Side-chain recognition of acyl carrier protein by an antibody Fv

The target is bacterial acyl carrier protein, a small acidic protein that carries growing acyl chains during fatty acid synthesis.

Target sequence: MSNVEERVKKIVAEQLGVKPEDMVNANDSSFVDDLGADSLDTVELVMALEEEFECEIPDDEAEKITTVQQAIDYVTKNAS

Starting Fv sequence: VH: QVQLVQSGAEVKKPGASVKVSCKGSGYTFTSIGIHWVRQAPGQRLEWIGEIQPGVGKAKYNQKFKGRVTLTVDISASTAYMELSSLRSEDTAVYYCARLVLTKADFTTIWGQGTLVTVSS VL: DVVMTQSPLSLPVTPGEPASISCRSSQSVLMRGEYNLLNWYLQKPGQSPQLLIYGASNRASGVPDRFSGSGSGTDFTLKISRVEAEDVGVYYCMQILKSQATFGQGTKVEIK

The two are predicted to dock like this:
């Protein structure tokens, strides 16, 4: 598990109340459909990712980030 | 078109329970959380709780903890709110709804409301 | 609990004139210094509530541009630049800090 992947999964687990062991194979899991994120959770996730990775996630990109892997991919590409 | 259609009005006695249904249509039922809100006559709107249909995860206003149960039947695209140990002050119109909180472009709808009357 | 306080509670208006409604929260609803967890709803007579404004300042789809929201943290305002007859009803602010929503008392807007 990469450092980025590990850090993203930690944020997701903390924000959504998912047990760490349930995150190991959750790369393709949808925040809403699979992990039970409510609309507040989705806003908090985006903001937590921006803070952790010191990157900006514009609104139109945030709308496309609906799975754990999509979050990993975005921050891998765009974090400093 | 996205719709939330609720079950009809109910008259109950104190101490009974009521179960209000909320059928969603025109969207993927599991993709959207369902909130429950009530409004007693002449009173402000009062939030009861939220359920995430895909996982069945619910959150409750602590005021109602122990008396309210939120459930879903995914195959019927229907959410349920059950309120037990009814009192006269539970007389209200009960709504299911989406309470949009984010920049995401979610459908913003409320059900038509279900009047629950609790009287002796 | 986060208490939401609206003023005025009753607002008679003349058609074509502006209207302004205040909402104050007992705690900041500003999430991470960036996003206000504050919505405005309108409940027209005999209808379910409908969303007007989310995130303090964003108009919901289909809401006319005469409606605008502003404010941050604890103090928020809904403005109607030119009130129309169809705007009558009860306006509510709502917050959902930590996924527990509370509403203001409501402001009844009516034509005088």
């Amino acid at each position: 598990m990469s450092n980025v992947e590990e850090r993203v999964k930690k944020i997701v687990a903390e924000q959504l109340g998912v047990k760490p062991e349930d995150m190991v194979n959750a790369n393709d899991s949808s925040f809403v459909d699979d992990l039970g994120a409510d609309s507040l959770d989705t806003v908090e996730l985006v903001m937590a990712l921006e803070e952790e990775f010191e990157c900006e996630i514009p609104d139109d990109e945030a709308e496309k980030i609906t799975t754990v892997q999509q979050a990993i991919d975005y921050v891998t590409k765009n974090a400093s | 078109q996205v719709q939330l259609v609720q079950s009809g009005a109910e008259v109950k006695k104190p101490g009974a329970s009521v179960k209000v249904s909320c059928k969603g249509s025109g969207y993927t039922f599991t993709s959207i959380g369902i909130h429950w809100v009530r409004q007693a006559p002449g009173q402000r709107l009062e939030w009861i709780g939220e359920i995430q249909p895909g996982v069945g995860k619910a959150k409750y206003n602590q005021k109602f903890k122990g008396r309210v149960t939120l459930t879903v039947d995914i195959s019927a695209s229907t959410a349920y709110m059950e309120l037990s140990s009814l009192r006269s002050e539970d007389t209200a119109v009960y709504y299911c709804a989406r309470l949009v909180l984010t920049k995401a472009d979610f459908t913003t709808i409320w059900g038509q409301g279900t009047l629950v009357t609790v009287s002796s | 609990d986060v208490v939401m306080t609206q003023s005025p509670l009753s607002l008679p208006v003349t058609p074509g004139e502006p209207a302004s409604i205040s909402c104050r929260s007992s705690q900041s609803v500003l999430m991470r210094g960036e996003y206000n967890l504050l919505n405005w709803y309108l409940q027209k007579p005999g209808q379910s509530p409908q969303l007007l404004i989310y995130g303090a300042s964003n108009r919901a789809s289909g809401v006319p541009d005469r409606f605008s929201g502003s404010g941050s943290g604890t103090d928020f305002t809904l403005k109607i630049s030119r009130v129309e007859a169809e705007d009558v009803g009860v306006y509510y602010c709502m917050q959902i800090l930590k996924s527990q929503a509370t509403f203001g008392q409501g402001t009844k807007v009516e034509i005088k």

The site is largely helical. It includes target V32 to L35, the loop from G36 to D38, and a helix on which S39, L40, V43 and M47 lie among the glutamates E44, E50 and E51. Antibody residues are labelled heavy-chain or light-chain and numbered sequentially along each chain. All structures and effects described here come from computation, and none from experiment.

1. With V to H at heavy-chain position 55, predicted affinity is about unchanged. Valine rests against target D34 and G36, whereas histidine lies against D33. One contact may simply compensate for the others, and the starting design is retained.

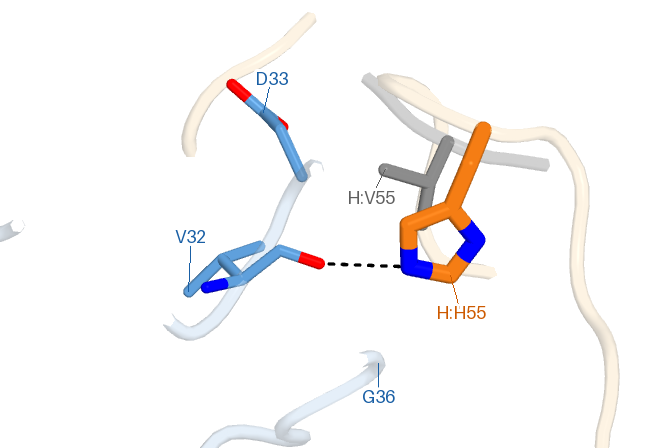
Heavy-chain V to H at position 55 near target V32, D33 and G36, with the old binder overlaid on the new pose, the old side chain gray, the new orange and the target residues blue. Dashes in these pictures mark polar contacts in a single prediction; the discussion ignores those that don't recur across predictions.

2. E to R at heavy-chain position 50 gives a poorer predicted binder. The glutamate touches target D38 despite their like charges, so a positive replacement might seem suitable. The variant cannot be placed reliably on the target, however, and contacts cannot explain the result.

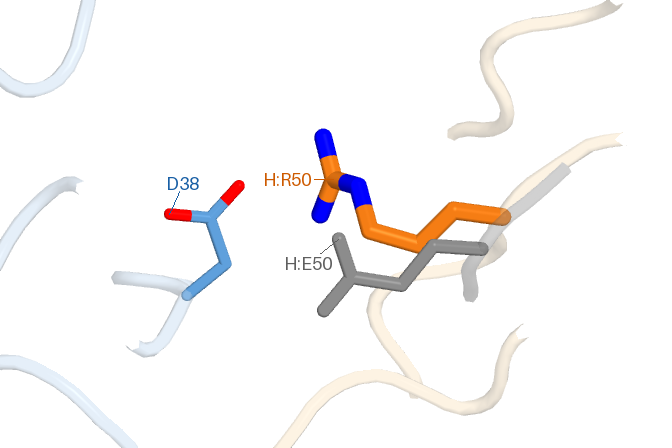
Heavy-chain E to R at position 50, overlaid on the earlier pose, beside target D38.

3. M to W at light-chain position 31 is expected to reduce affinity. Methionine fits against target L40, V43, E44 and M47. A rigid indole may be too bulky to replace this flexible chain, although the variant has no dependable pose to confirm it.

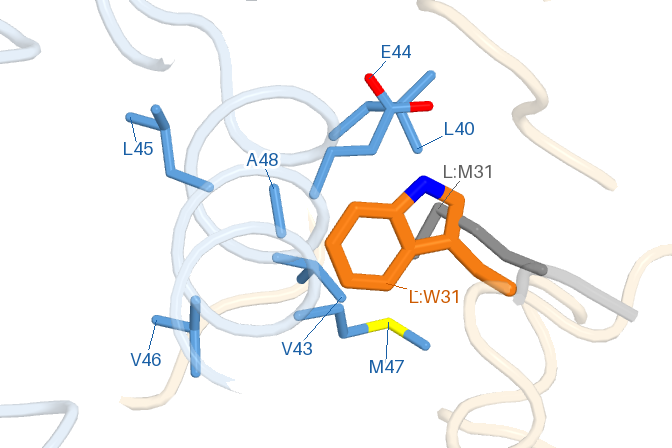
Light-chain M to W at position 31, overlaid on the earlier pose, with target L40 and V43 to A48.

4. With E to R at light-chain position 34, predicted affinity rises. Glutamate touches target M47 but puts a negative charge near target E50. Arginine keeps the M47 contact, hydrogen-bonds to that residue's backbone, and forms salt bridges with target E50 and E51. Turning repulsion into attraction probably accounts for the gain, and the mutation is carried forward.

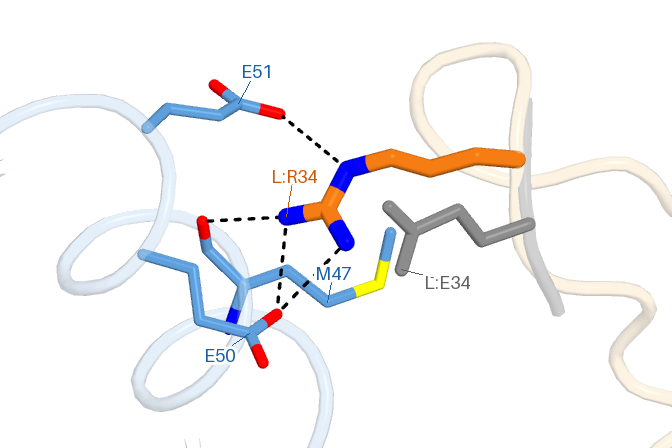
Light-chain E to R at position 34, with target M47, E50 and E51.

5. I to E at heavy-chain position 32 is computed to be favorable. Isoleucine only grazes target V32, while glutamate hydrogen-bonds to both the side chain and backbone of target S39. The pose shifts, and heavy-chain H35 and E50 give up their bonds to that serine. An added carboxylate can apparently suit an acidic target when it finds well-placed donors. This variant becomes the best design so far.

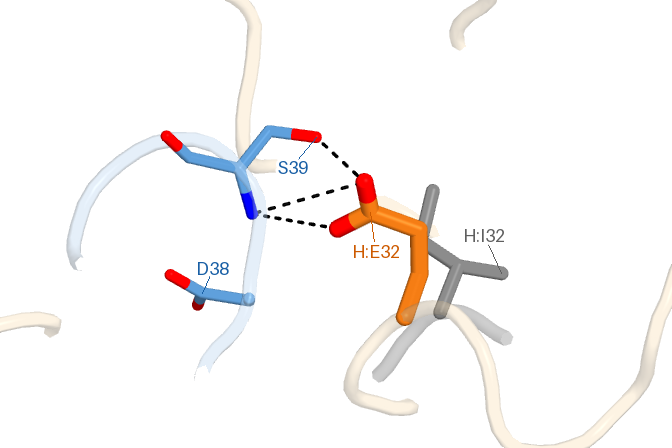
Heavy-chain I to E at position 32 near target D38 and S39, with the old binder overlaid on the new pose.

6. G to S at heavy-chain position 54 is expected to enhance affinity. Glycine scarcely reaches target D33; serine rests against it and hydrogen-bonds to the backbone of target V32. Nearby, heavy-chain Q52 gains contact with target A37 and a bond to its backbone. The small polar side chain may help seat the whole loop, and it is kept.

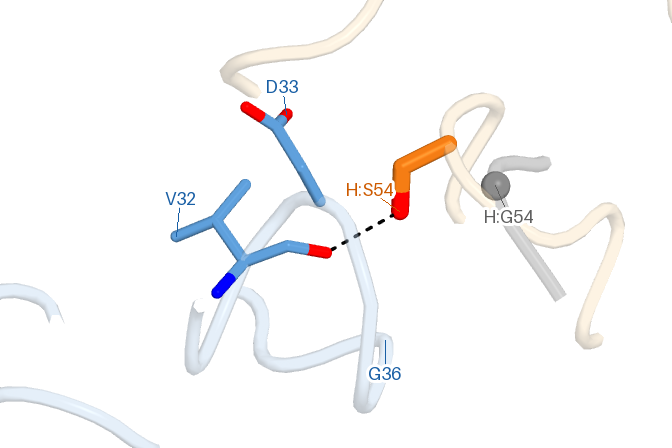
Heavy-chain G to S at position 54, with target V32, D33 and G36.

7. G to V at heavy-chain position 33 is inferior by the score to the best design so far. Valine makes fuller contact with target D38 than glycine does, but heavy-chain Q52 loses its packing against target A37 and D38, and heavy-chain V55 leaves target D34. The added bulk seems to cost more nearby than it gains locally.

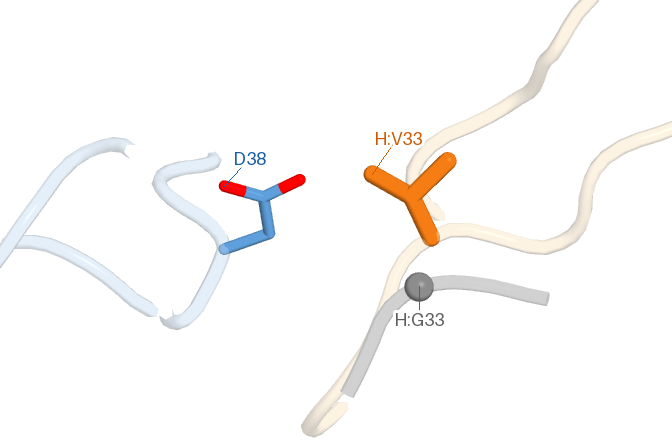
Heavy-chain G to V at position 33, beside target D38.

8. With E to H at heavy-chain position 32, predicted affinity falls sharply. Histidine loses the hydrogen bonding to target S39 and merely brushes V32. In the shifted pose, heavy-chain E50 bonds to target S39 and heavy-chain T30 to target D33. These bonds apparently fail to compensate, especially as heavy-chain V55 parts from target D34 and heavy-chain K57 loses its bond to the target L16 backbone.

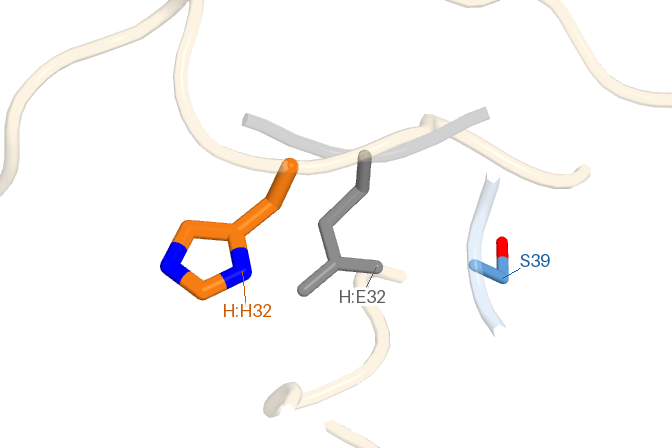
Heavy-chain E to H at position 32, beside target S39.

9. E to Y at heavy-chain position 32 makes a far poorer predicted binder. Despite its hydroxyl, tyrosine does not replace the bond to target S39 and finds no stable partner. Heavy-chain Q52 and V55 also lose packing against target A37 and D34, respectively. Hydrogen-bonding capacity alone seems insufficient without the appropriate geometry.

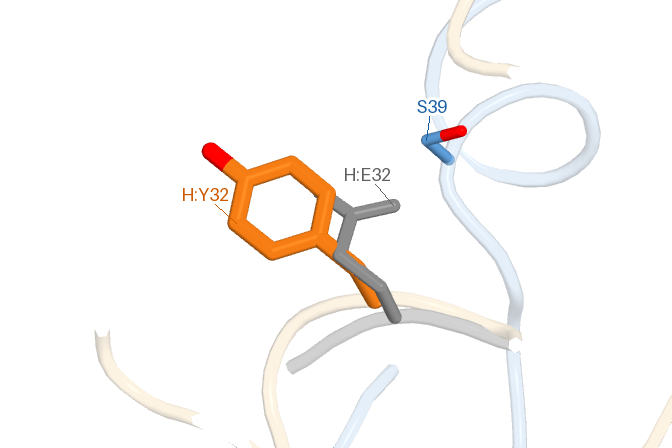
Heavy-chain E to Y at position 32, beside target S39.

10. V to E at heavy-chain position 55 is computed to be strongly unfavorable. Valine lies against target D34 and G36, so a carboxylate here could be repelled by target D33 and D34. This remains an inference, because the variant's pose is uncertain.

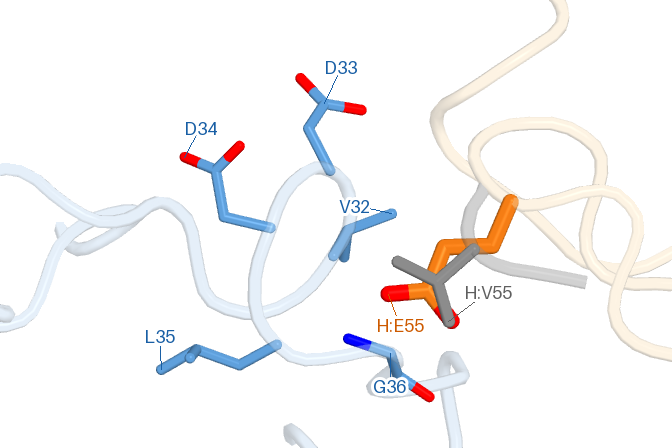
Heavy-chain V to E at position 55, with target V32 to G36.

11. V to R at heavy-chain position 55 lowers predicted affinity. Arginine preserves valine's contacts with target D34 and G36, adds L35, and hydrogen-bonds to the D34 backbone, though it forms no salt bridge. These contacts do not explain the decline; the cost of confining and desolvating a long charged chain may contribute.

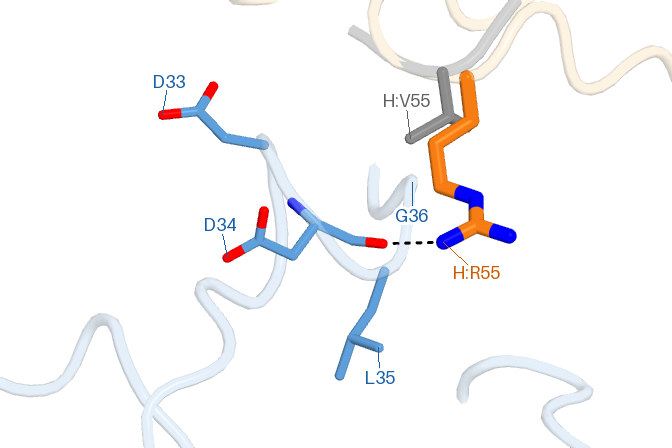
Heavy-chain V to R at position 55, with target D33 to G36.

12. E to R at heavy-chain position 32 is expected to reduce affinity greatly. Arginine abandons target S39 and only skims V32 and E63. Heavy-chain H35 and E50 pick up bonds to the serine, but contacts with target L16, D34 and E44 are lost elsewhere. Glutamate's specific hydrogen bonding appears to matter more here than complementing the target's overall charge.

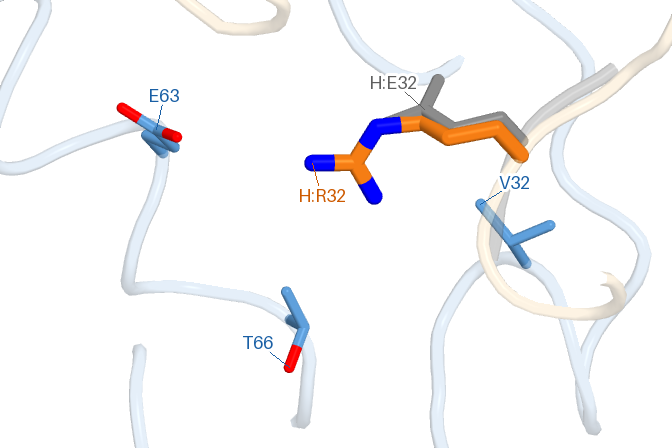
Heavy-chain E to R at position 32 near target V32, E63 and T66, with the old binder overlaid on the new pose.

13. G to N at heavy-chain position 33 yields a poorer predicted binder. Unlike glycine, asparagine sits firmly against target D38 and hydrogen-bonds to it. Yet heavy-chain Q52 and V55 lose the same contacts as in variant 7, suggesting that a side chain here, polar or not, disturbs the neighboring loop.

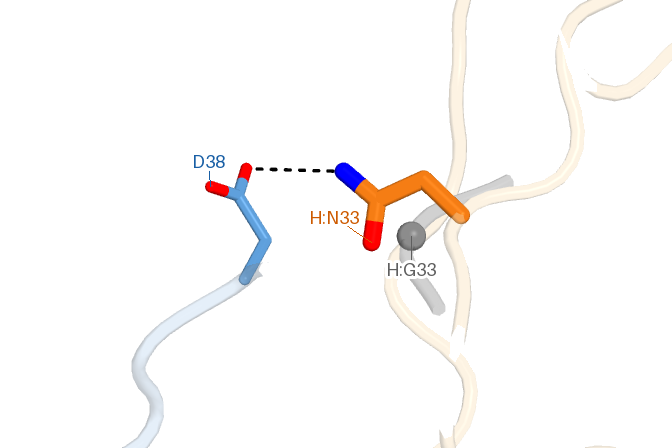
Heavy-chain G to N at position 33, beside target D38.

14. S to L at heavy-chain position 54 is far inferior by the score. Leucine touches target D33 and D34 but cannot reproduce serine's bond to the V32 backbone. Heavy-chain Q52 loses both its bond and its packing with target A37, and heavy-chain V55 loses target D34. Hydrophobic bulk seems a poor substitute for the small hydroxyl.

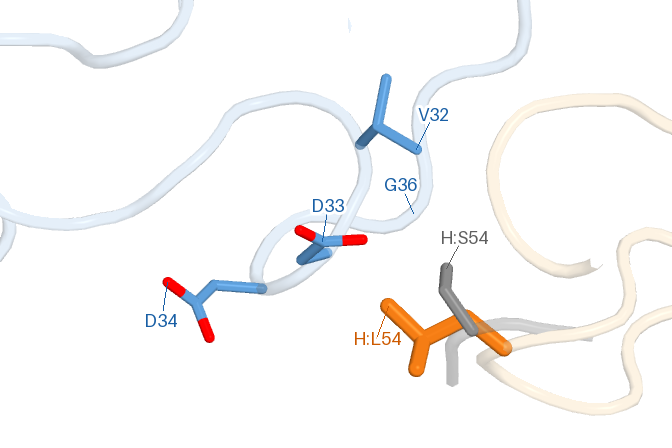
Heavy-chain S to L at position 54, with target V32, D33, D34 and G36.

15. Y to M at light-chain position 35 gives a better predicted binder. In the best design so far, tyrosine makes only marginal contact with target M47; methionine settles against it, perhaps because a flexible nonpolar chain fits more closely. Elsewhere, the heavy-chain L101 backbone gains a bond to target S39, heavy-chain E32 meets the like-charged target D38, and heavy-chain T102 leaves target V43. The benefit may therefore not be wholly local. The mutation is kept.

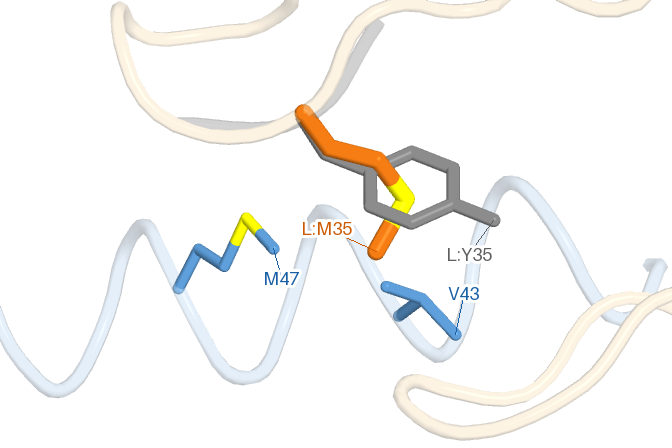
Light-chain Y to M at position 35, with target V43 and M47.

Variant 15 is the best design overall and a far better predicted binder than the start, with a confidently modelled interface. It combines heavy-chain E32 and S54 with light-chain R34 and M35.

Final Fv sequence: VH: QVQLVQSGAEVKKPGASVKVSCKGSGYTFTSEGIHWVRQAPGQRLEWIGEIQPSVGKAKYNQKFKGRVTLTVDISASTAYMELSSLRSEDTAVYYCARLVLTKADFTTIWGQGTLVTVSS VL: DVVMTQSPLSLPVTPGEPASISCRSSQSVLMRGRMNLLNWYLQKPGQSPQLLIYGASNRASGVPDRFSGSGSGTDFTLKISRVEAEDVGVYYCMQILKSQATFGQGTKVEIK

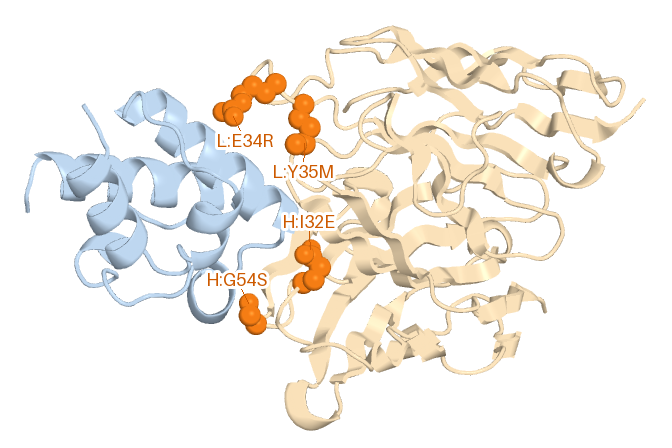
The final complex, with the target pale blue, the binder pale orange and side chains that differ from the start as orange spheres.

Along target V32 to S39, the predictions favor precise hydrogen bonding and little added bulk. Heavy-chain E32 engages target S39, while heavy-chain S54 and Q52 bond to the target backbone at V32 and A37. Heavy-chain position 33 does best as glycine, and position 55 suits valine, with histidine comparable in the starting design.

Along the target helix, the predictions favor flexible nonpolar chains bordered by positive charge. Light-chain M31 and M35 cover target M47, and light-chain R32 and R34 pair with target E44, E50 and E51.

The predictions disfavor histidine, tyrosine or arginine at heavy-chain position 32, valine or asparagine at 33, leucine at 54, and glutamate or arginine at 55. They also disfavor arginine at heavy-chain position 50 and tryptophan at light-chain position 31. Although the target is acidic, an added arginine improves predicted affinity in this series only where it forms salt bridges, and a new contact is best judged together with the contacts it displaces.